# Tuning an antibody against a winged helix-turn-helix domain

The target is an ArnR1-like winged helix-turn-helix domain from a Methanobrevibacter protein. The binding site spans two short helices, the turn between them and a nearby loop rich in charged residues.

Target sequence: MDEKEMYEILGYIKISPYRTETLKAINNELKMPSEIAKEINISTSQVSAALSDLKKKNLVICVNEEVRKGRLYKCTDLGKEILKKI

Starting antibody Fv: VH: EVQLVESGGGLVQPGGSLRLSCAASGFTDSDYDMHWVRQAPGKGLEWVASIQPFEGVTSYADSVKGRFTISADTSKNTAYLQMNSLRAEDTAVYYCARDAEYDPDSDSPDGYIAYWGQGTLVTVSS VL: DIQMTQSPSSLSASVGDRVTITCRASQSIDIDVAWYQQKPGKAPKLLIYSATKLQSGVPSRFSGSRSGTDFTLTISSLQPEDFATYYCQQSFLFYNEETFGQGTKVEIK

The predicted pose of the binder on its target:
């Protein structure tokens, strides 16, 4: 990934407190949206929207995509690189 | 005033199709699970299908797999149930239902069905 | 599949009686059980969630309990407005299906 793409991703993340706090709350762990929501004190829906945005940028993945209830998310390697810079 | 309003019920012959709609209003966002639950006359509640609208993950009861399709349009806060190859045993009142929203300021039934529509009757008969 | 076996299928009781309805899950589902009340011609109403937690606005005479895979709804002092059918429901985390018990019709003598 070139530097221009990295700056664009950082801007995309930093403009949204929900995206920023969601990514920070996952960190190096494996978490459900409801766990993240309680940790950062926003609605589960707001976390789910942030997770969808982060997933589109390949910053997080869902390890159990077939599951509707109890979806588990973790940071990708790129997500961990972004964490270092926010 | 949160509200769920079903529509699209009616009389249909065996082998026919119907499309049910559930319009949601008064909710703060559109990313909570939506469900269809049916009740045959004089019988108990039977879960039919669910959708997580944001990721599009769906699930179905075995009795309807391959015949029914749940979908959602998050821009309209609306869920749909496309019912194909209808059978007499599909005759029921069909309820739209939705999970409770998370409330950070109180204990809440997050992840449980808390909102129900009025139901729409589907009759499958010759 | 997770089955929820509810008993009894019906009961008759007098105002003031203690009423107990049970629901057994076919496997462990932790505390992921809800109880609903449905009156004739109406949609169901959430009473209890997470096996024991009382939904807002529900009278304190309703309570829920759990012992392993056995779940119980109790009405401590039956009132005339409690005439209804009651359903348990599993909402087990990581399981994509929702399963209702068969229902218990409570009739007031």

HC and LC mark the antibody's heavy and light chains, each numbered sequentially, and residues without a prefix belong to the target. Each design is made from, and compared with, the best one so far, called the template. Nothing here is assayed, so all structures and binding outcomes are model predictions.

## The helix face and the edge of the loop

HC Asp31 only grazes Ser45, Ser48 and Ala49, while LC Ser91 hydrogen-bonds to Lys69. Where does a design with HC Asp31Met and LC Ser91Tyr stand relative to the starting template?

It is far ahead in predicted binding and becomes the template. HC Met31 hardly reaches Ser45, and LC Tyr91 bonds to Lys69 through its backbone. HC Ser30 replaces HC Asp29 against Ser45, and the HC Phe54 backbone gains a bond to Ser52. These shifts do not explain so large a gain, and neither mutation can be credited alone.

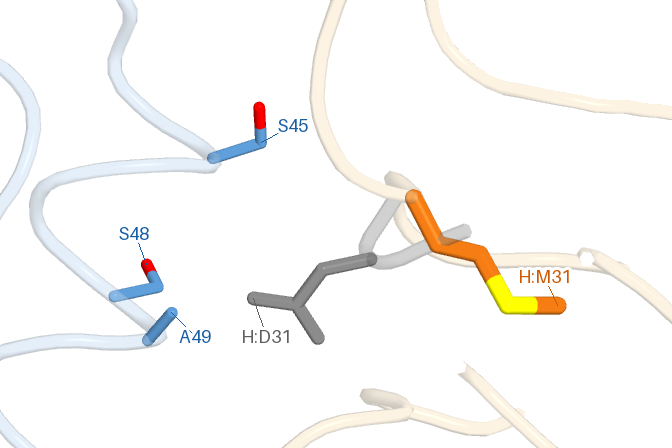
HC Asp31Met near Ser45, Ser48 and Ala49, with the old side chain gray, the new one orange and target residues blue. The close-ups each come from a single predicted structure, whose polar contacts are dashed; the discussion ignores those that don't recur across predictions.

HC Gln52 rests against Arg68. Would HC Gln52Tyr be preferred over the template?

Yes, it is predicted to bind better and is carried forward. The tyrosine packs against Ser48, Arg68 and Arg71 and hydrogen-bonds to Ser48, so it probably helps by bridging helix and loop. HC Glu55 trades its Arg71 salt bridge for a hydrogen bond to Ser52.

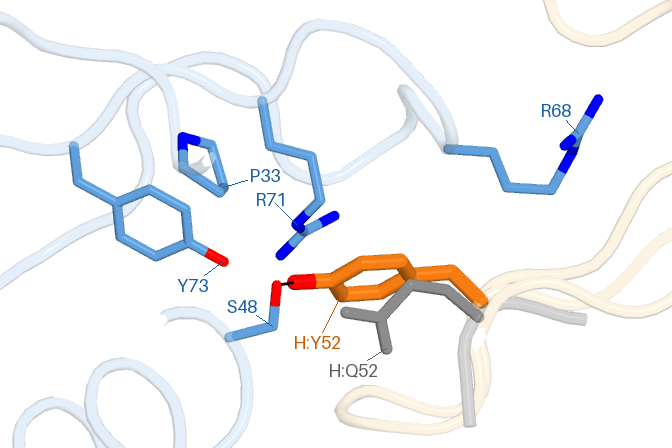
HC Gln52Tyr among Ser48, Arg68 and Arg71.

HC Tyr52 now touches both arginines and bonds to Ser48. Does HC Tyr52Phe improve binding, or is it a liability?

The model makes it a major liability. Phenylalanine retains only the Arg68 contact, and HC Ser59 loses its bond to that arginine. Since the two side chains differ by just a hydroxyl, the bond to Ser48 likely holds the ring in place.

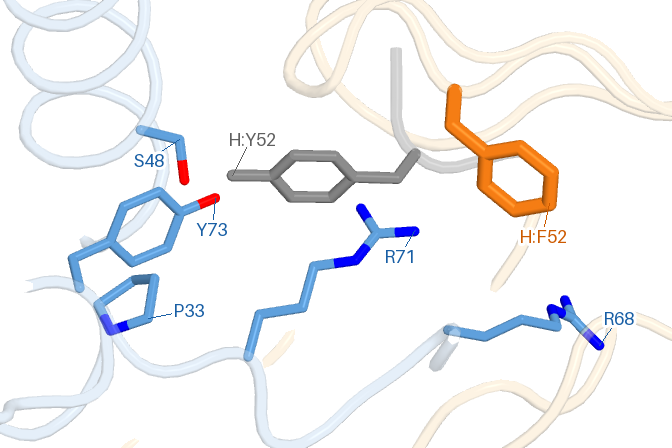
HC Tyr52Phe among Ser48, Arg68 and Arg71.

HC Phe54 lies across Ser45, Ser48 and Ala49, with its backbone bonded to Ser52. How does predicted affinity change with HC Phe54Ile?

It falls sharply, and the model cannot place the antibody reliably. A flat ring plausibly covers these small helix residues in a way that a shorter, branched side chain cannot.

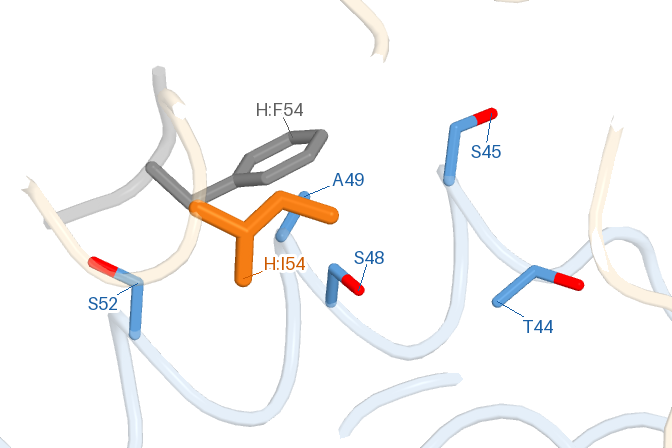
HC Phe54Ile overlaid on the template's pose, near Ser45, Ser48, Ala49 and Ser52.

## Around Thr44 and Ser45

HC Glu101 hydrogen-bonds to Ser45 and to the backbone of Thr44 and Ser45. True or false: HC Glu101Asp changes binding very little?

False: predicted binding improves, and this design becomes the template. Aspartate keeps those bonds, adds one to Ser43 and packs against Ser45, while HC Pro104 and HC Asp110 gain packing on Ile42 and Thr44. A carboxylate suits the exposed backbone NH groups at the start of a helix, and the shorter side chain may draw CDR-H3 closer.

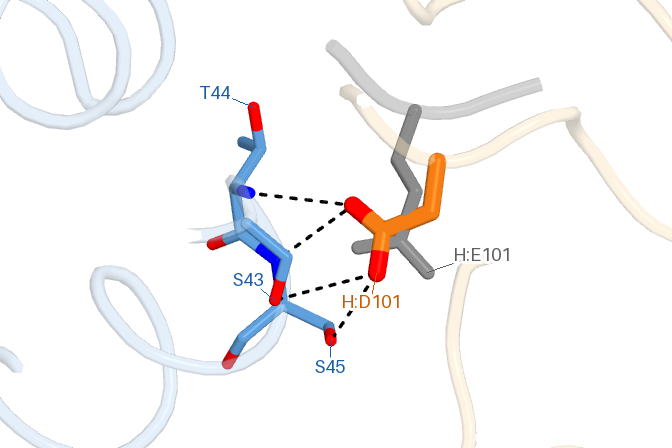
HC Glu101Asp beside Ser43, Thr44 and Ser45.

HC Tyr32 leans on Thr44 and Ser45. Where does HC Tyr32Asn stand relative to the template?

The two are about level in predicted binding, so the template stays. Asparagine makes no lasting contact with the target, which suggests that the ring's packing is dispensable.

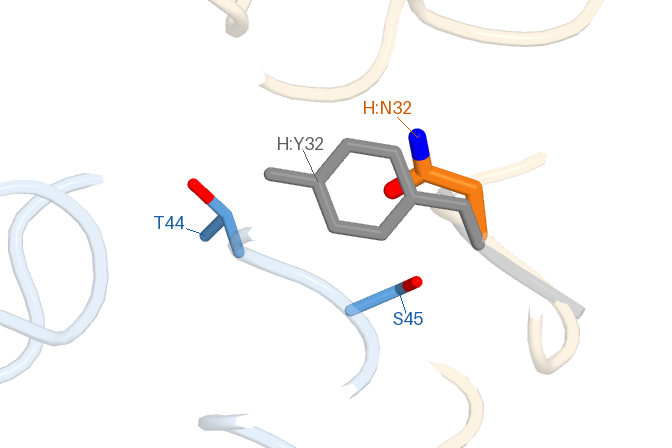
HC Tyr32Asn beside Thr44 and Ser45.

HC Tyr52 links Ser48 to Arg68 and Arg71, and HC Asp101 bonds along Ser43, Thr44 and Ser45. Would HC Tyr52Trp with HC Asp101Thr be preferred?

No, the template is expected to bind better. Tryptophan packs on the same three residues without bonding to Ser48, and threonine scarcely reaches the helix start. New salt bridges from HC Glu55 to Arg71 and HC Asp99 to Lys69 do not compensate. Lost hydrogen bonds at either position could be responsible.

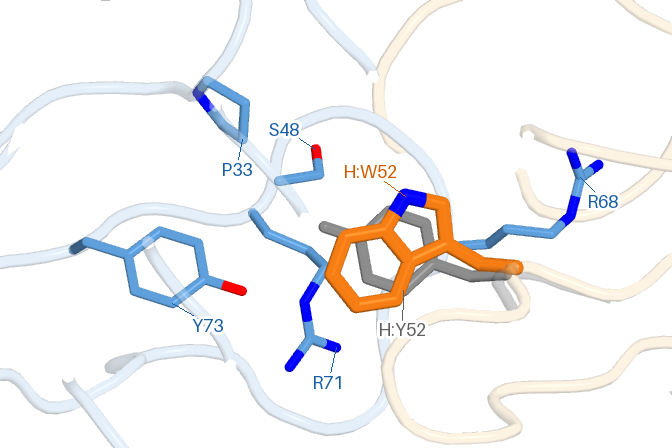
HC Tyr52Trp among Ser48, Arg68 and Arg71.

## The Arg68 loop and the adjoining helix

HC Ser50 touches Arg68, while LC Asn96 packs on Val67 and Arg68 and bonds to the backbone of Glu66 and Arg68. Does HC Ser50Trp with LC Asn96Val help, or is it a liability?

It is a severe liability in the prediction. Tryptophan still touches Arg68, but valine only brushes it, and HC Asp33 loses its salt bridge to that arginine. Valine's side chain cannot hydrogen-bond and tryptophan may crowd the site, though their effects cannot be separated here.

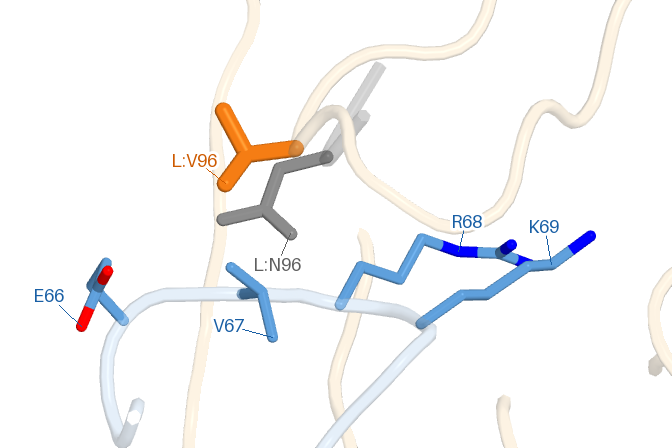
LC Asn96Val beside Glu66, Val67, Arg68 and Lys69.

The template's small HC Ser50 sits against Arg68. How does predicted affinity respond to HC Ser50Arg?

It drops steeply, and no dependable binding mode emerges. A long, positive side chain probably both crowds and repels Arg68, which otherwise pairs with HC Asp33 and LC Glu98.

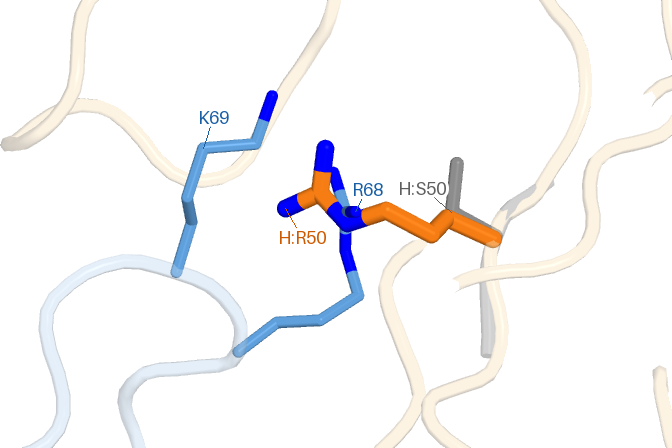
HC Ser50Arg overlaid on the template's pose, near Arg68 and Lys69.

HC Tyr32 remains packed against Thr44 and Ser45. True or false: HC Tyr32Ile changes binding very little?

False: predicted binding deteriorates greatly, leaving the pose uncertain. Because asparagine is tolerated, lost ring contacts cannot be the whole explanation. Isoleucine's branching close to the backbone may disturb CDR-H1.

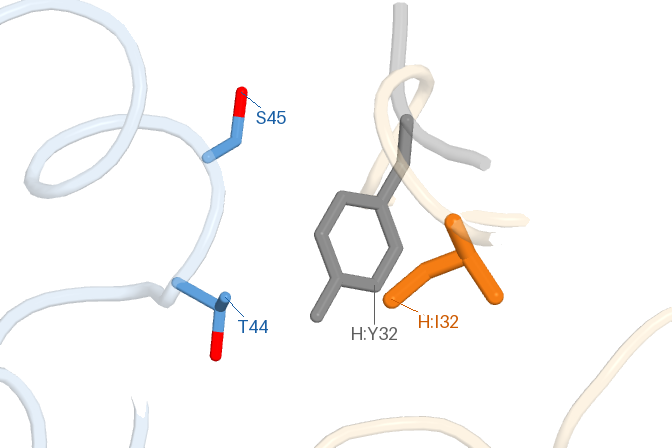
HC Tyr32Ile beside Thr44 and Ser45.

HC Val57 packs on Arg68. Where does HC Val57Tyr stand relative to the template?

It is far behind in predicted binding. Tyrosine touches Glu66, Val67 and Arg68 and bonds to the Glu66 backbone, but HC Glu55 loses its hold on Ser52 and Arg71. The larger ring may push CDR-H2 out of place, costing more than its extra contacts provide.

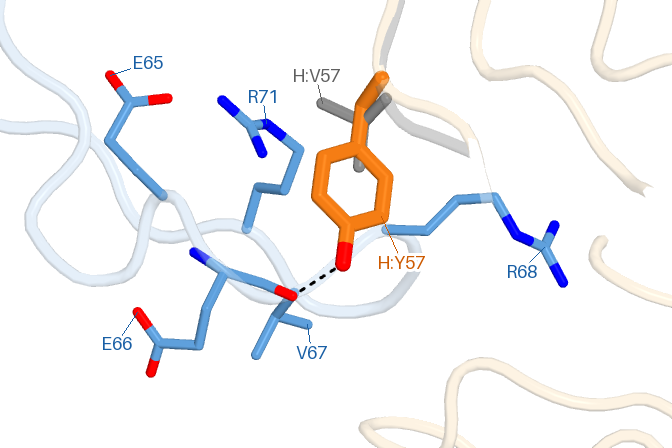
HC Val57Tyr along the loop carrying Glu66, Val67 and Arg68.

HC Phe54 covers Ser45, Ser48 and Ala49, and LC Glu98 forms salt bridges with Arg68 and Lys69. Would HC Phe54Leu with LC Glu98Lys be preferred?

No, the template is predicted to bind far better, and this design finds no convincing pose. Leucine removes the ring, as isoleucine does, and lysine puts a positive charge where two positive target residues converge. Either could account for the loss.

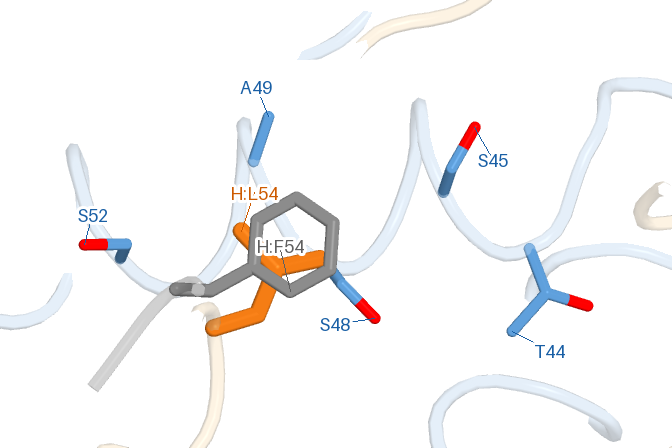
HC Phe54Leu overlaid on the template's pose, near Ser45, Ser48, Ala49 and Ser52.

## CDR-H3 and the flanking contacts

HC Asp101 hydrogen-bonds to Ser43, Thr44 and Ser45. Does HC Asp101His improve binding, or is it a liability?

It is a predicted liability. Histidine only skims these residues, and new bonds from HC Asp29 to Ser45 and from the HC Tyr102 backbone to Thr44 do not make up the difference. Like threonine, it lacks the carboxylate that the helix start appears to favor.

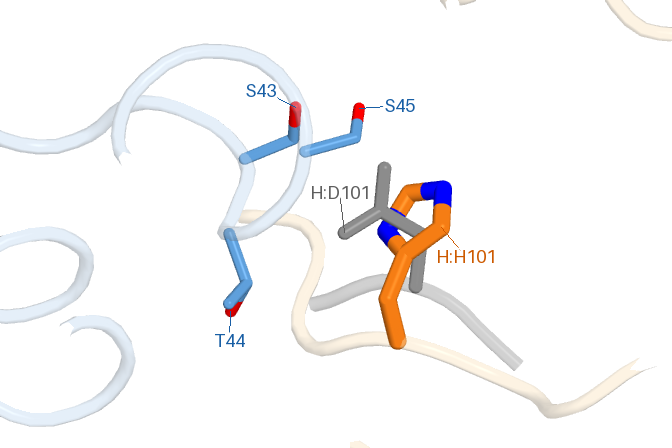
HC Asp101His beside Ser43, Thr44 and Ser45.

LC Leu93 nestles against Met32, Lys69 and Gly70. What happens to predicted affinity with LC Leu93Tyr?

It falls a long way. Tyrosine keeps only the Gly70 contact, and across the interface HC Asp101 loses its bonds to Thr44 and Ser45. A ring that fits poorly here may tilt the whole antibody.

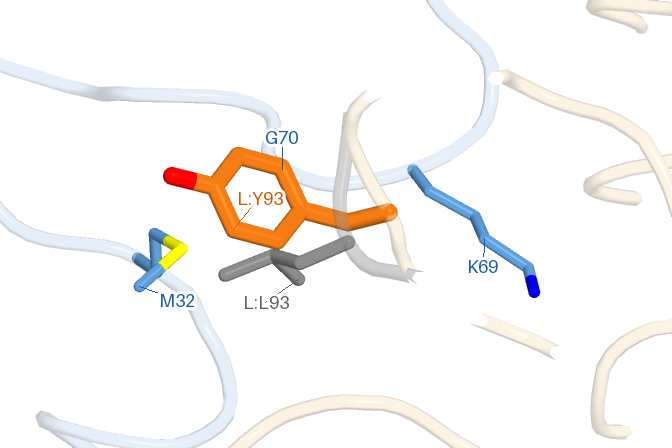
LC Leu93Tyr near Met32, Lys69 and Gly70.

HC Asp29 lies at the fringe of Ser43, Ser45 and Gln46, and the HC Gly111 backbone bonds to Lys69. True or false: HC Asp29Asn with HC Gly111Ser changes binding very little?

True: predicted binding is about the same, and the template stays. Asparagine bonds to and packs on Ser45, while serine makes only glancing contact with Lys69. The gain and loss may cancel, or both may be minor.

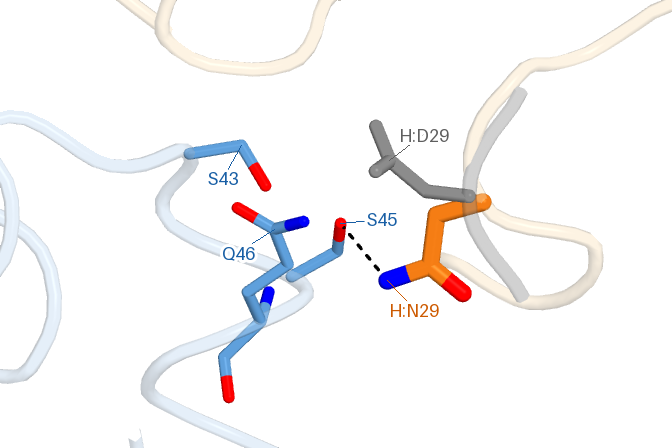
HC Asp29Asn near Ser43, Ser45 and Gln46.

## What the target wants

The best design carries HC Asp31Met, HC Gln52Tyr, HC Glu101Asp and LC Ser91Tyr. It has a confidently modelled interface and is predicted to bind far better than the starting antibody.

Final sequence: VH: EVQLVESGGGLVQPGGSLRLSCAASGFTDSMYDMHWVRQAPGKGLEWVASIYPFEGVTSYADSVKGRFTISADTSKNTAYLQMNSLRAEDTAVYYCARDADYDPDSDSPDGYIAYWGQGTLVTVSS VL: DIQMTQSPSSLSASVGDRVTITCRASQSIDIDVAWYQQKPGKAPKLLIYSATKLQSGVPSRFSGSRSGTDFTLTISSLQPEDFATYYCQQYFLFYNEETFGQGTKVEIK

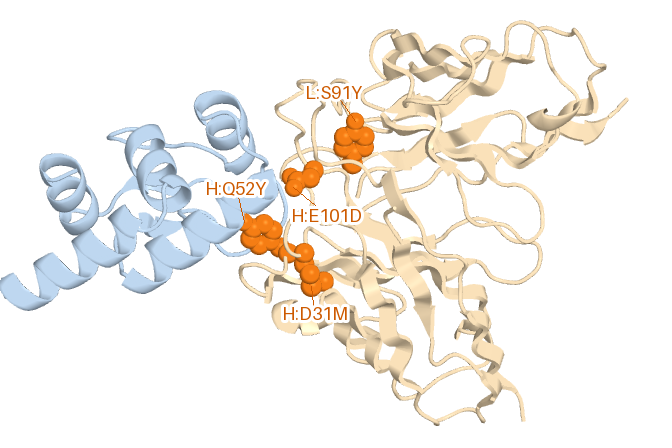
The final complex, with the target pale blue, the antibody pale orange and side chains that differ from the start shown as orange spheres.

On the helix, the predictions favor a short carboxylate at HC 101 for Ser43, Thr44 and Ser45, and a phenylalanine ring at HC 54. They favor tyrosine at HC 52, apparently because its hydroxyl reaches Ser48 while its ring meets Arg68 and Arg71. HC Met31 and LC Tyr91 are supported only as a pair.

Around Arg68 and Lys69, the favored design keeps the acidic HC Asp33 and LC Glu98 and the hydrogen-bonding LC Asn96, although none is tested alone. Compact side chains suit HC 50 and HC 57, and leucine suits LC 93 beside Met32.

The predictions argue against added positive charge near Arg68, tyrosine at HC 57 or LC 93, and isoleucine at HC 32 or HC 54. They also warn against gaining new contacts at the expense of those that already link the helix and the loop.